Student: The target is Peptidase S1 from Pseudomonadota, possibly just one domain of it: MHNLFRAVGIAGLGLALVSCATMPEIAGGMPDYRASPSYGTVSLSAGFEPDPRVISLQSGGSIPASNISPGCSGFVAAAPDVRLNYRAGEYPLILSVASSSDTTLVVNGPDGSWYCDDDGGVNGLNPSLRFNSPRSGQYDIWVGTYGSGALQAARLHISEVGSE

The starting design is an 88-residue minibinder: QIIEKIEKYLNEAAEIAKKDPKEREKIIEIVKNSGLKPTIVKPLLYILRNGKAPKEAVDNLISYLEKSSKQMKLLLEILEKYLKEYKA

The two are predicted to dock like this:
Amino acid sequence: MHNLFRAVGIAGLGLALVSCATMPEIAGGMPDYRASPSYGTVSLSAGFEPDPRVISLQSGGSIPASNISPGCSGFVAAAPDVRLNYRAGEYPLILSVASSSDTTLVVNGPDGSWYCDDDGGVNGLNPSLRFNSPRSGQYDIWVGTYGSGALQAARLHISEVGSE
Amino acid sequence: QIIEKIEKYLNEAAEIAKKDPKEREKIIEIVKNSGLKPTIVKPLLYILRNGKAPKEAVDNLISYLEKSSKQMKLLLEILEKYLKEYKA
């Protein structure tokens, strides 16, 4: 029961039932990078102007980010907040969050790897993730709330120069 | 050193750009028309538009400048000329 979605085959019935389903087996669930992003998709190519691109959103959700790895903190939604389709060039890619609340940042990159900023909230610093040699492709981005799943106002910054 | 001068003059230019939108647009046009490489222009515009030179943005700029002494000298000349004319 752990494996890739398995078709429960429906042979000869005429109407196809949904033949694949995957159930997360992790308590509290996993952030789902396949879900539609709640605040939309942004397509950017290296050298984009203006820099930064800023997206207003609410942080938080019910999923502990530690379900991804022990180095991830806070609580996120199931769906990504923002999906970035990025065509990389000579610049770094820097994702950061500005908020008056303690937030965290979680990213699933084009390589399928998870990235988290694990210093969220300790000194009131805004979370930031820097990709010095970013890959082109899809980045699914969650802004979490540190300590609880409370929804908090935040601004996601996408930049090739600096962080917030 | 040249890098230290660039940092100093860039901070001065960023303060002017913060306080005076007309000077900000003037500096931006000078930088855009200067012959500096796009990889140097992009962090400069970031700094000038935000009116501050945060460490990360300055470090990005320095990393590109260190790849070309010609670009480094050109930027220094641009900043020195602008600041001299502004203070005159």

How does it sit?

Tutor: Helices 3 and 4 lie mostly against target loops. From helix 3, Thr39 rests on the target's Glu90, Lys42 pairs with Asp51 and Glu160, Tyr46 lies against Asp51, Pro52 and Val161, and Arg49 pairs with Glu49. From helix 4, Glu56 engages the target's Arg130 and Ser163, Asn60 hydrogen-bonds to Arg130 and the Val161 backbone, and Tyr64 to the Glu90 backbone. All structures and binding changes here are computed, not measured.

Student: Following P43V, how does the binder compare with the start?

Tutor: Predicted binding is comparable, so the start stays. Valine sits more firmly against the target's Val161 than proline does, but the binder's Tyr64 loses its hydrogen bond.

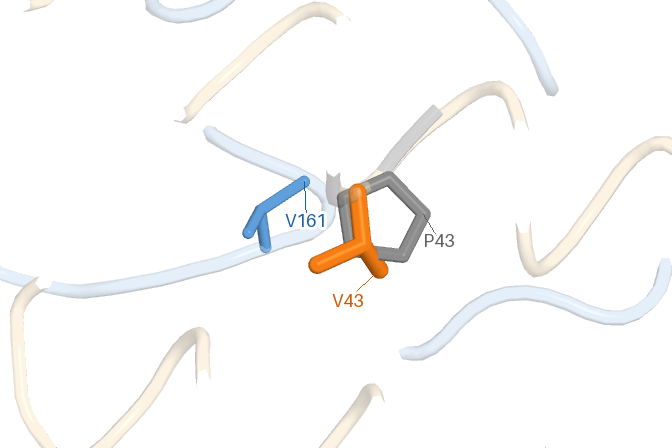
P43V beside the target's Val161, with the old side chain gray, the new one orange and target residues blue. Here and below, any dashes link polar atoms that lie close in one sampled model; the text follows the consensus of the predictions, so the two can differ.

Student: Would N50R be worth keeping?

Tutor: Yes, predicted binding improves, and it is carried forward. Neither side chain makes a steady contact here, so contacts don't explain it. Positive charge may suit this acidic surface.

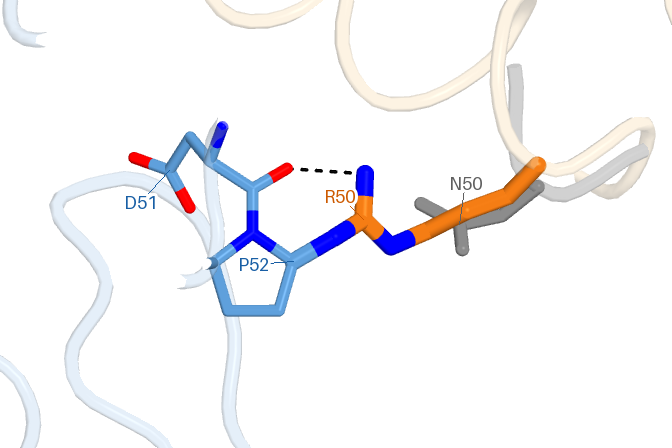
N50R with the target's Asp51 and Pro52.

Student: How does P38S with A57R stack up against the best design so far?

Tutor: Far behind in the prediction, with no reliable placement on the target. Beforehand, the binder's Pro38 backbone hydrogen-bonds to the target's Tyr91, and Ala57 grazes Val161. Arginine may be too bulky there, but either mutation could be responsible.

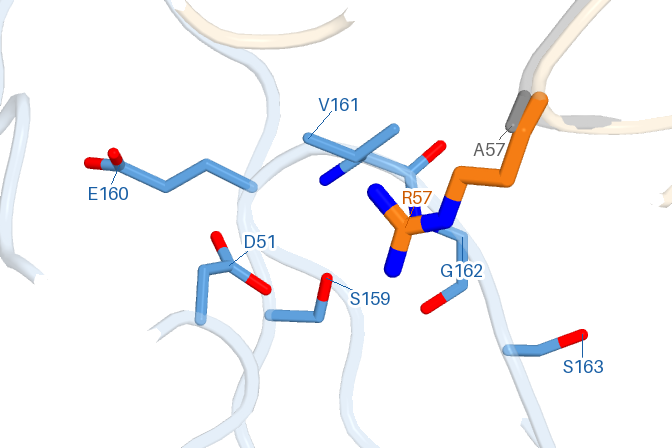
A57R, laid onto the earlier design's pose, with the target's Asp51 and Ser159 through Ser163.

Student: And how does A57G compare?

Tutor: It is predicted to bind worse, and its position is uncertain. Glycine removes the methyl group near the target's Val161 and may also loosen helix 4.

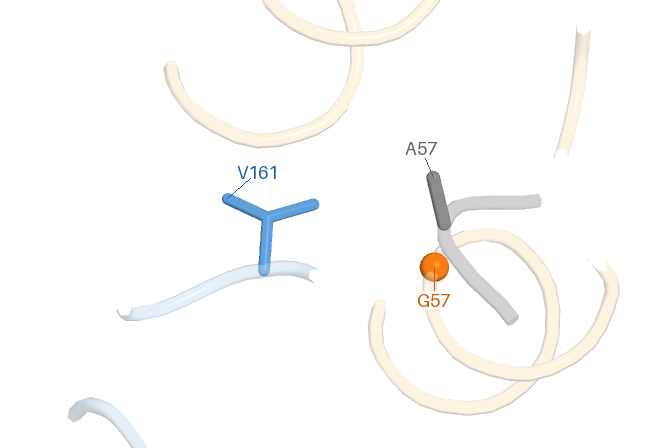
A57G beside the target's Val161.

Student: Would E56D, N60A and Y64L together be worth adopting?

Tutor: No, predicted binding falls sharply, and no trustworthy arrangement emerges. The original residues supply helix 4's polar links to the target's Arg130, Ser163, Val161 and Glu90. This step alone can't say which matters most.

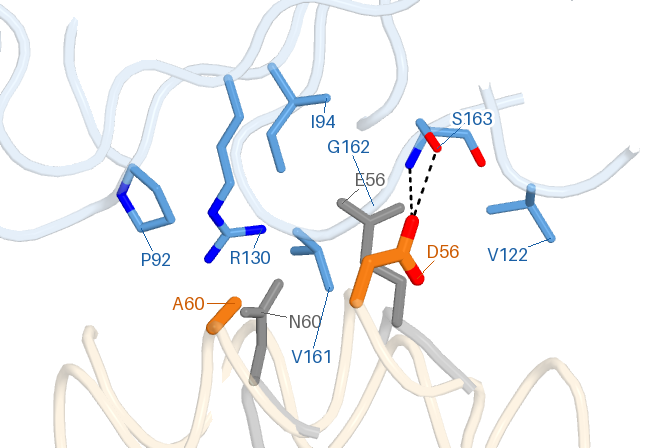
E56D and N60A with target residues including Arg130, Val161 and Ser163.

Student: Where does K42M with A57L stand?

Tutor: Far behind, as modelled, without a dependable pose. Methionine can't reproduce Lys42's salt bridges to the target's Asp51 and Glu160, and leucine may crowd Val161. Their effects can't be separated.

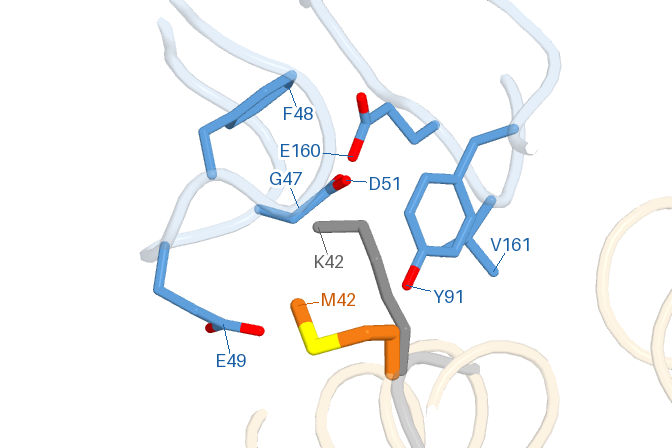
K42M, laid onto the earlier design's pose, with target residues including Asp51, Tyr91 and Glu160.

Student: Following K42H, how does binding compare?

Tutor: It is predicted to be better, and this becomes the best design so far. Histidine replaces the salt bridges with hydrogen bonds to the target's Asp51 and Glu160. It still lies against Gly47 and Tyr91, though it gives up the Phe48 backbone bond and the Val161 contact. The binder's Pro43 now settles against Val161. Perhaps a compact polar ring fits between these loops more comfortably.

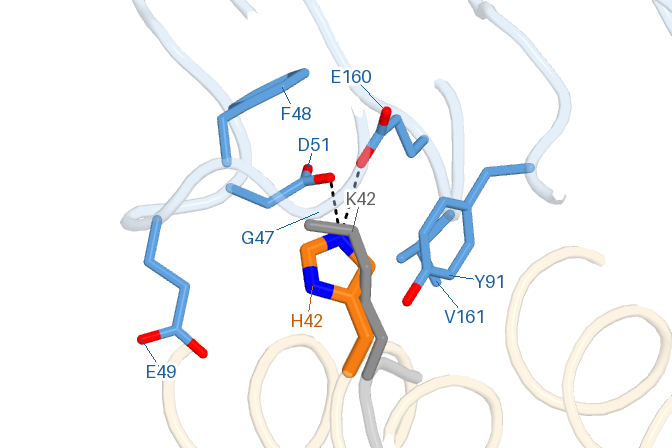
K42H with target residues including Gly47, Asp51, Tyr91 and Glu160.

Student: Is the combination of P43Y, L45I and E56Y worth keeping?

Tutor: No, expected binding drops steeply, and the binder can't be placed with confidence. Pro43 meets the target's Val161, Leu45 only brushes Glu49, and Glu56 pairs with Arg130. Losing that charge pair is a plausible cause, but so is crowding from either tyrosine.

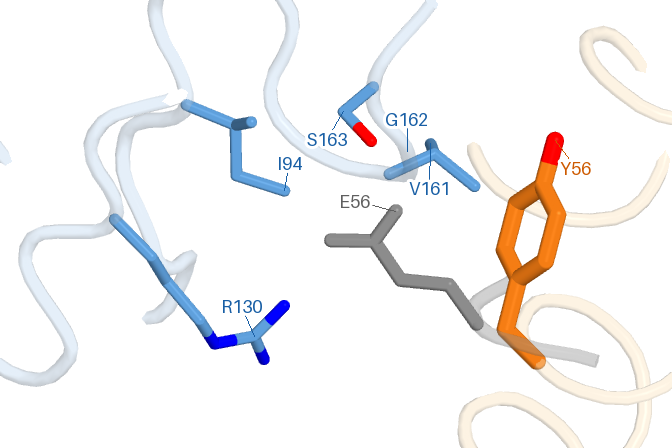
E56Y with target residues including Arg130, Gly162 and Ser163.

Student: How does T39M stack up?

Tutor: Roughly level in the prediction, so it isn't kept. Methionine rests against the target's Glu90 and Tyr91 as threonine does, while the binder's Tyr64 loses its hydrogen bond.

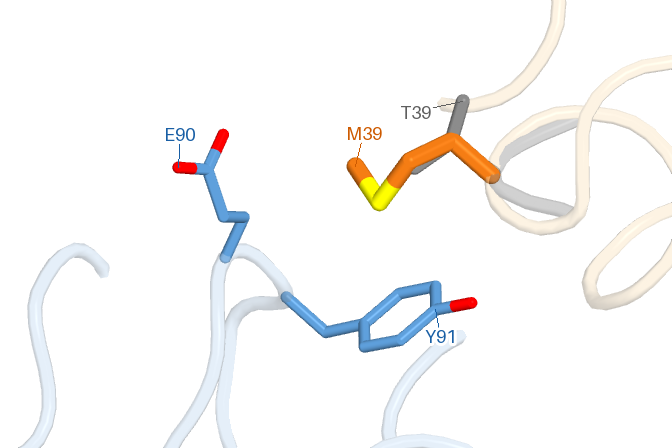
T39M with the target's Glu90 and Tyr91.

Student: What happens with Y46F, R50E and N60L?

Tutor: The binder is predicted to bind far worse, with no credible docking. In the best design so far, Arg50 now forms a salt bridge with the target's Glu164, so glutamate could bring repulsion. But Tyr46 also loses its hydroxyl, and leucine can't make Asn60's hydrogen bonds, so the cause stays open.

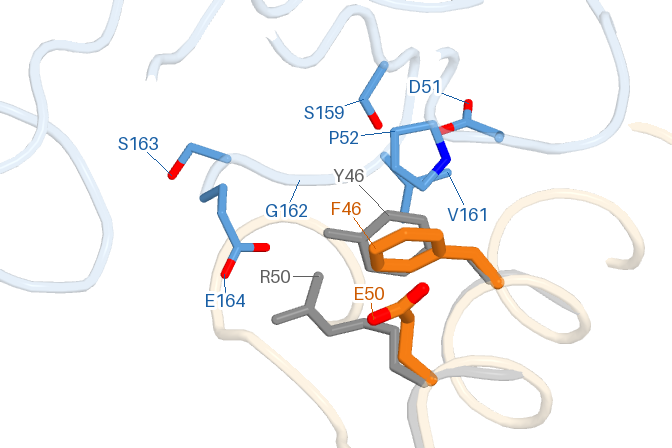
Y46F and R50E, laid onto the earlier design's pose, with target residues including Asp51, Pro52, Val161 and Glu164.

Student: Would T39V be worth adopting?

Tutor: Not especially; predicted binding barely changes, and threonine stays. Valine has a similar shape and keeps the contacts with the target's Glu90 and Tyr91, suggesting the hydroxyl contributes little.

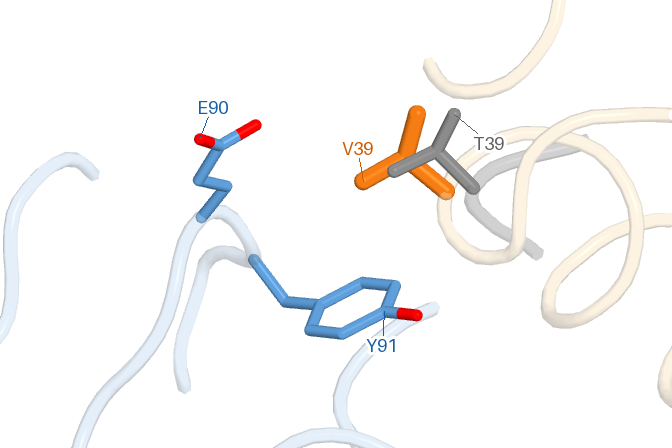
T39V with the target's Glu90 and Tyr91.

Student: Where does K37E with P54S stand?

Tutor: Ahead in the prediction, and both are carried forward. These positions lie in binder loops and have no lasting contact with the target before or after, so the contacts leave the gain unexplained.

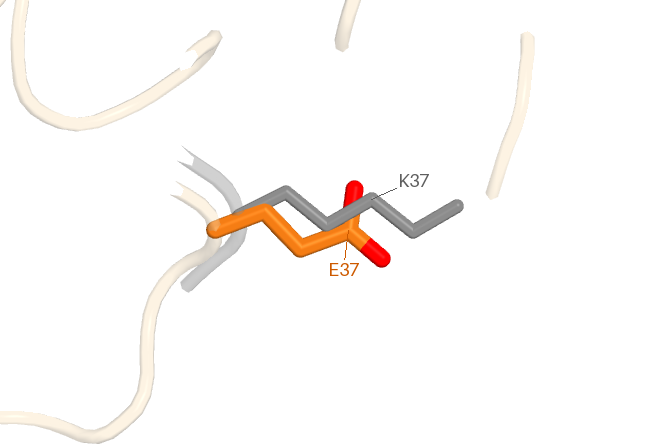
K37E, with no target residue close enough to be drawn.

Student: Following T39M, P43A and N60A, how does the binder compare?

Tutor: It is predicted to bind better, and all three stay. Met39 lies against the target's Glu90 and Tyr91, which threonine now only skims. Ala43 and Ala60 just graze Val161. Asn60's hydrogen bonds disappear, as do those from the binder's Pro38 backbone and Tyr64, so these seem dispensable here. Alanine may steady the helices, but no single mutation can take the credit, and T39M alone is level in the earlier step.

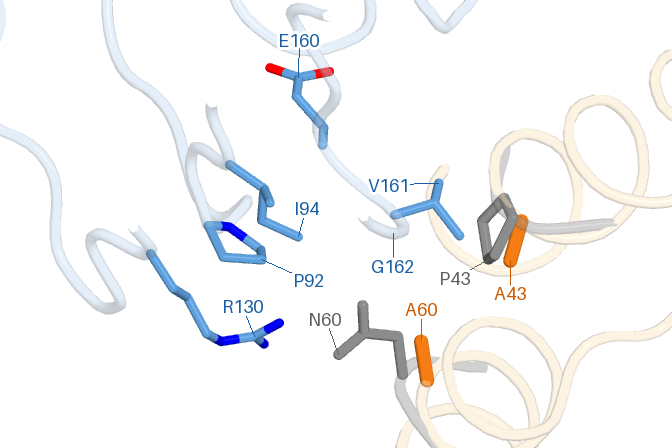
N60A and P43A with target residues including Arg130 and Val161.

Student: Would H42K be worth keeping in this design?

Tutor: No, predicted binding declines, so histidine stays. Lysine forms salt bridges with the target's Glu49, Asp51 and Glu160, and regains the Phe48 backbone bond and the Val161 contact. Histidine thus leads in both backgrounds despite touching less, which the contacts don't explain. Confining a flexible, charged side chain may carry a cost.

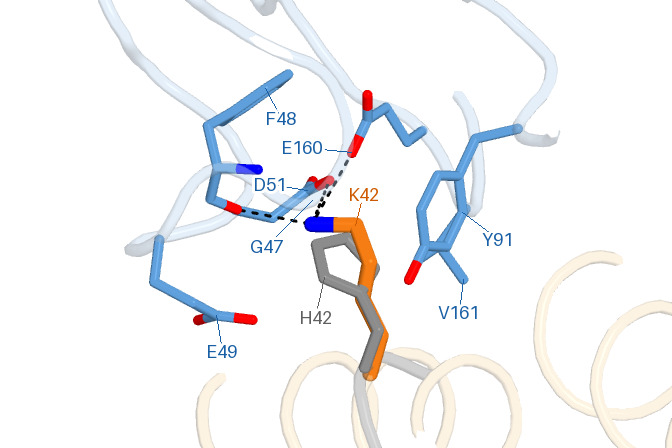
H42K with target residues including Glu49, Asp51 and Glu160.

Student: How does E56T stack up?

Tutor: Far behind, as computed. Glutamate makes a salt bridge with the target's Arg130 and hydrogen-bonds to both the backbone and side chain of Ser163. Short, neutral threonine only skims Val161 through Ser163. Since this is the only mutation, it points to Glu56 as an anchor.

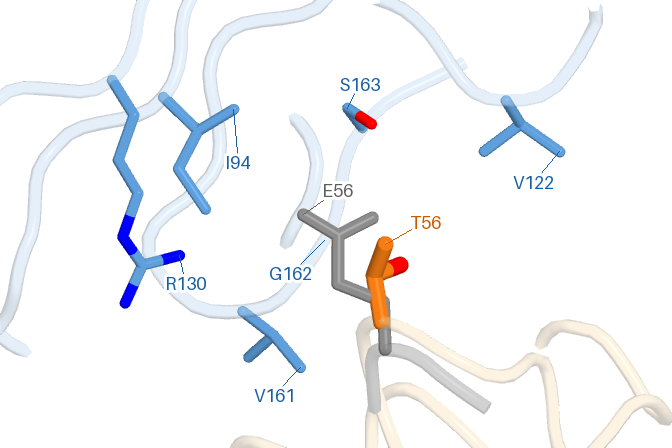
E56T with target residues including Arg130 and Val161 through Ser163.

Student: And how does Y46I compare?

Tutor: It is predicted to bind far worse, with no convincing pose. Tyrosine spans the target's Asp51, Pro52, Val161 and Gly162, bridging two loops. Shorter, branched isoleucine probably can't cover that surface. The earlier phenylalanine variant carries other mutations, so whether the ring alone suffices is unknown.

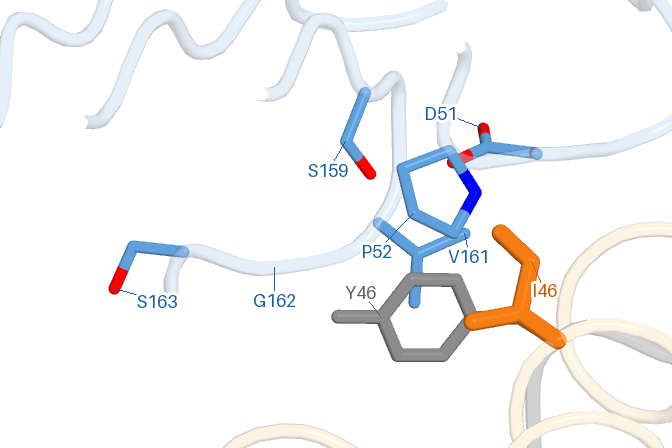
Y46I, laid onto the earlier design's pose, with target residues including Asp51, Pro52, Val161 and Gly162.

Student: Would L45E with E56D be worth adopting?

Tutor: No, predicted binding declines greatly. Where leucine brushes the target's Glu49, glutamate brings a like charge close, although the binder's Lys32 gains a salt bridge there. Asp56 keeps a hydrogen bond to Ser163 but loses Arg130, presumably for lack of reach. Both mutations may contribute.

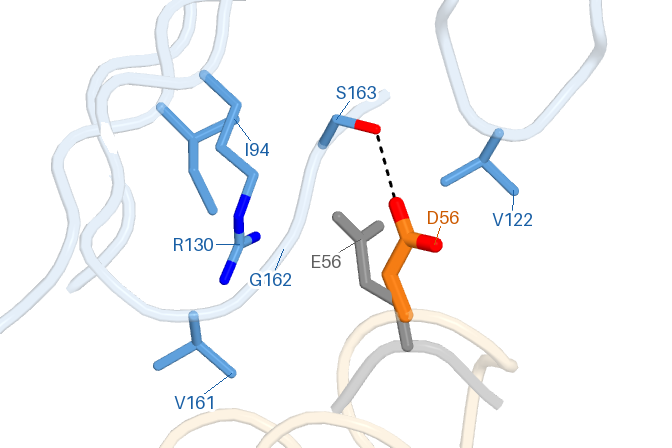
E56D with target residues including Arg130 and Ser163.

Student: Which design is best overall?

Tutor: The one carrying K37E, T39M, K42H, P43A, N50R, P54S and N60A. It is predicted to bind far better than the start, with a confidently modelled interface: QIIEKIEKYLNEAAEIAKKDPKEREKIIEIVKNSGLEPMIVHALLYILRRGKASKEAVDALISYLEKSSKQMKLLLEILEKYLKEYKA

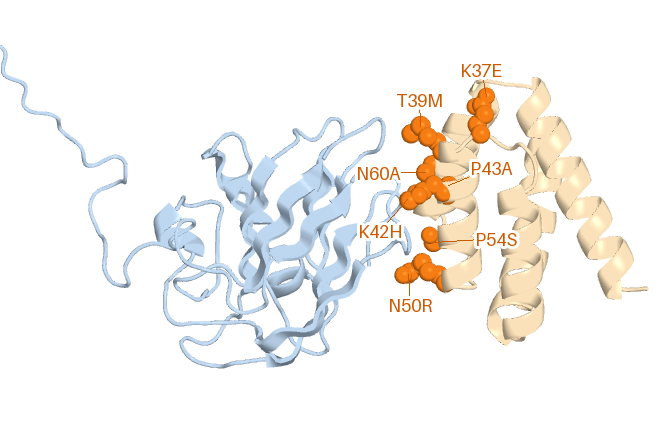
The final complex, with the target pale blue, the binder pale orange and side chains that differ from the start as orange spheres.

Student: So what does this target want from a binder?

Tutor: The predictions favor three central binder residues. Glu56 has the length and charge to join the target's Arg130 and Ser163. Tyr46 lays a broad ring across Pro52 and Val161. His42 hydrogen-bonds to Asp51 and Glu160, and is preferred to lysine.

Around them, the binder's Arg49 and Arg50 pair with the target's Glu49 and Glu164. Position 39 tolerates threonine, valine or methionine against Glu90 and Tyr91, and alanine serves at 43, 57 and 60, close to Val161. The loop residues Glu37 and Ser54 are favored as a pair, for unclear reasons.

The predictions argue most directly against threonine at 56, isoleucine at 46 and glycine at 57. More tentatively, because the evidence comes from combined mutations, they discourage aspartate or tyrosine at 56, methionine at 42, bulky side chains at 43 or 57, and acidic ones at 45 or 50, facing the target's own glutamates.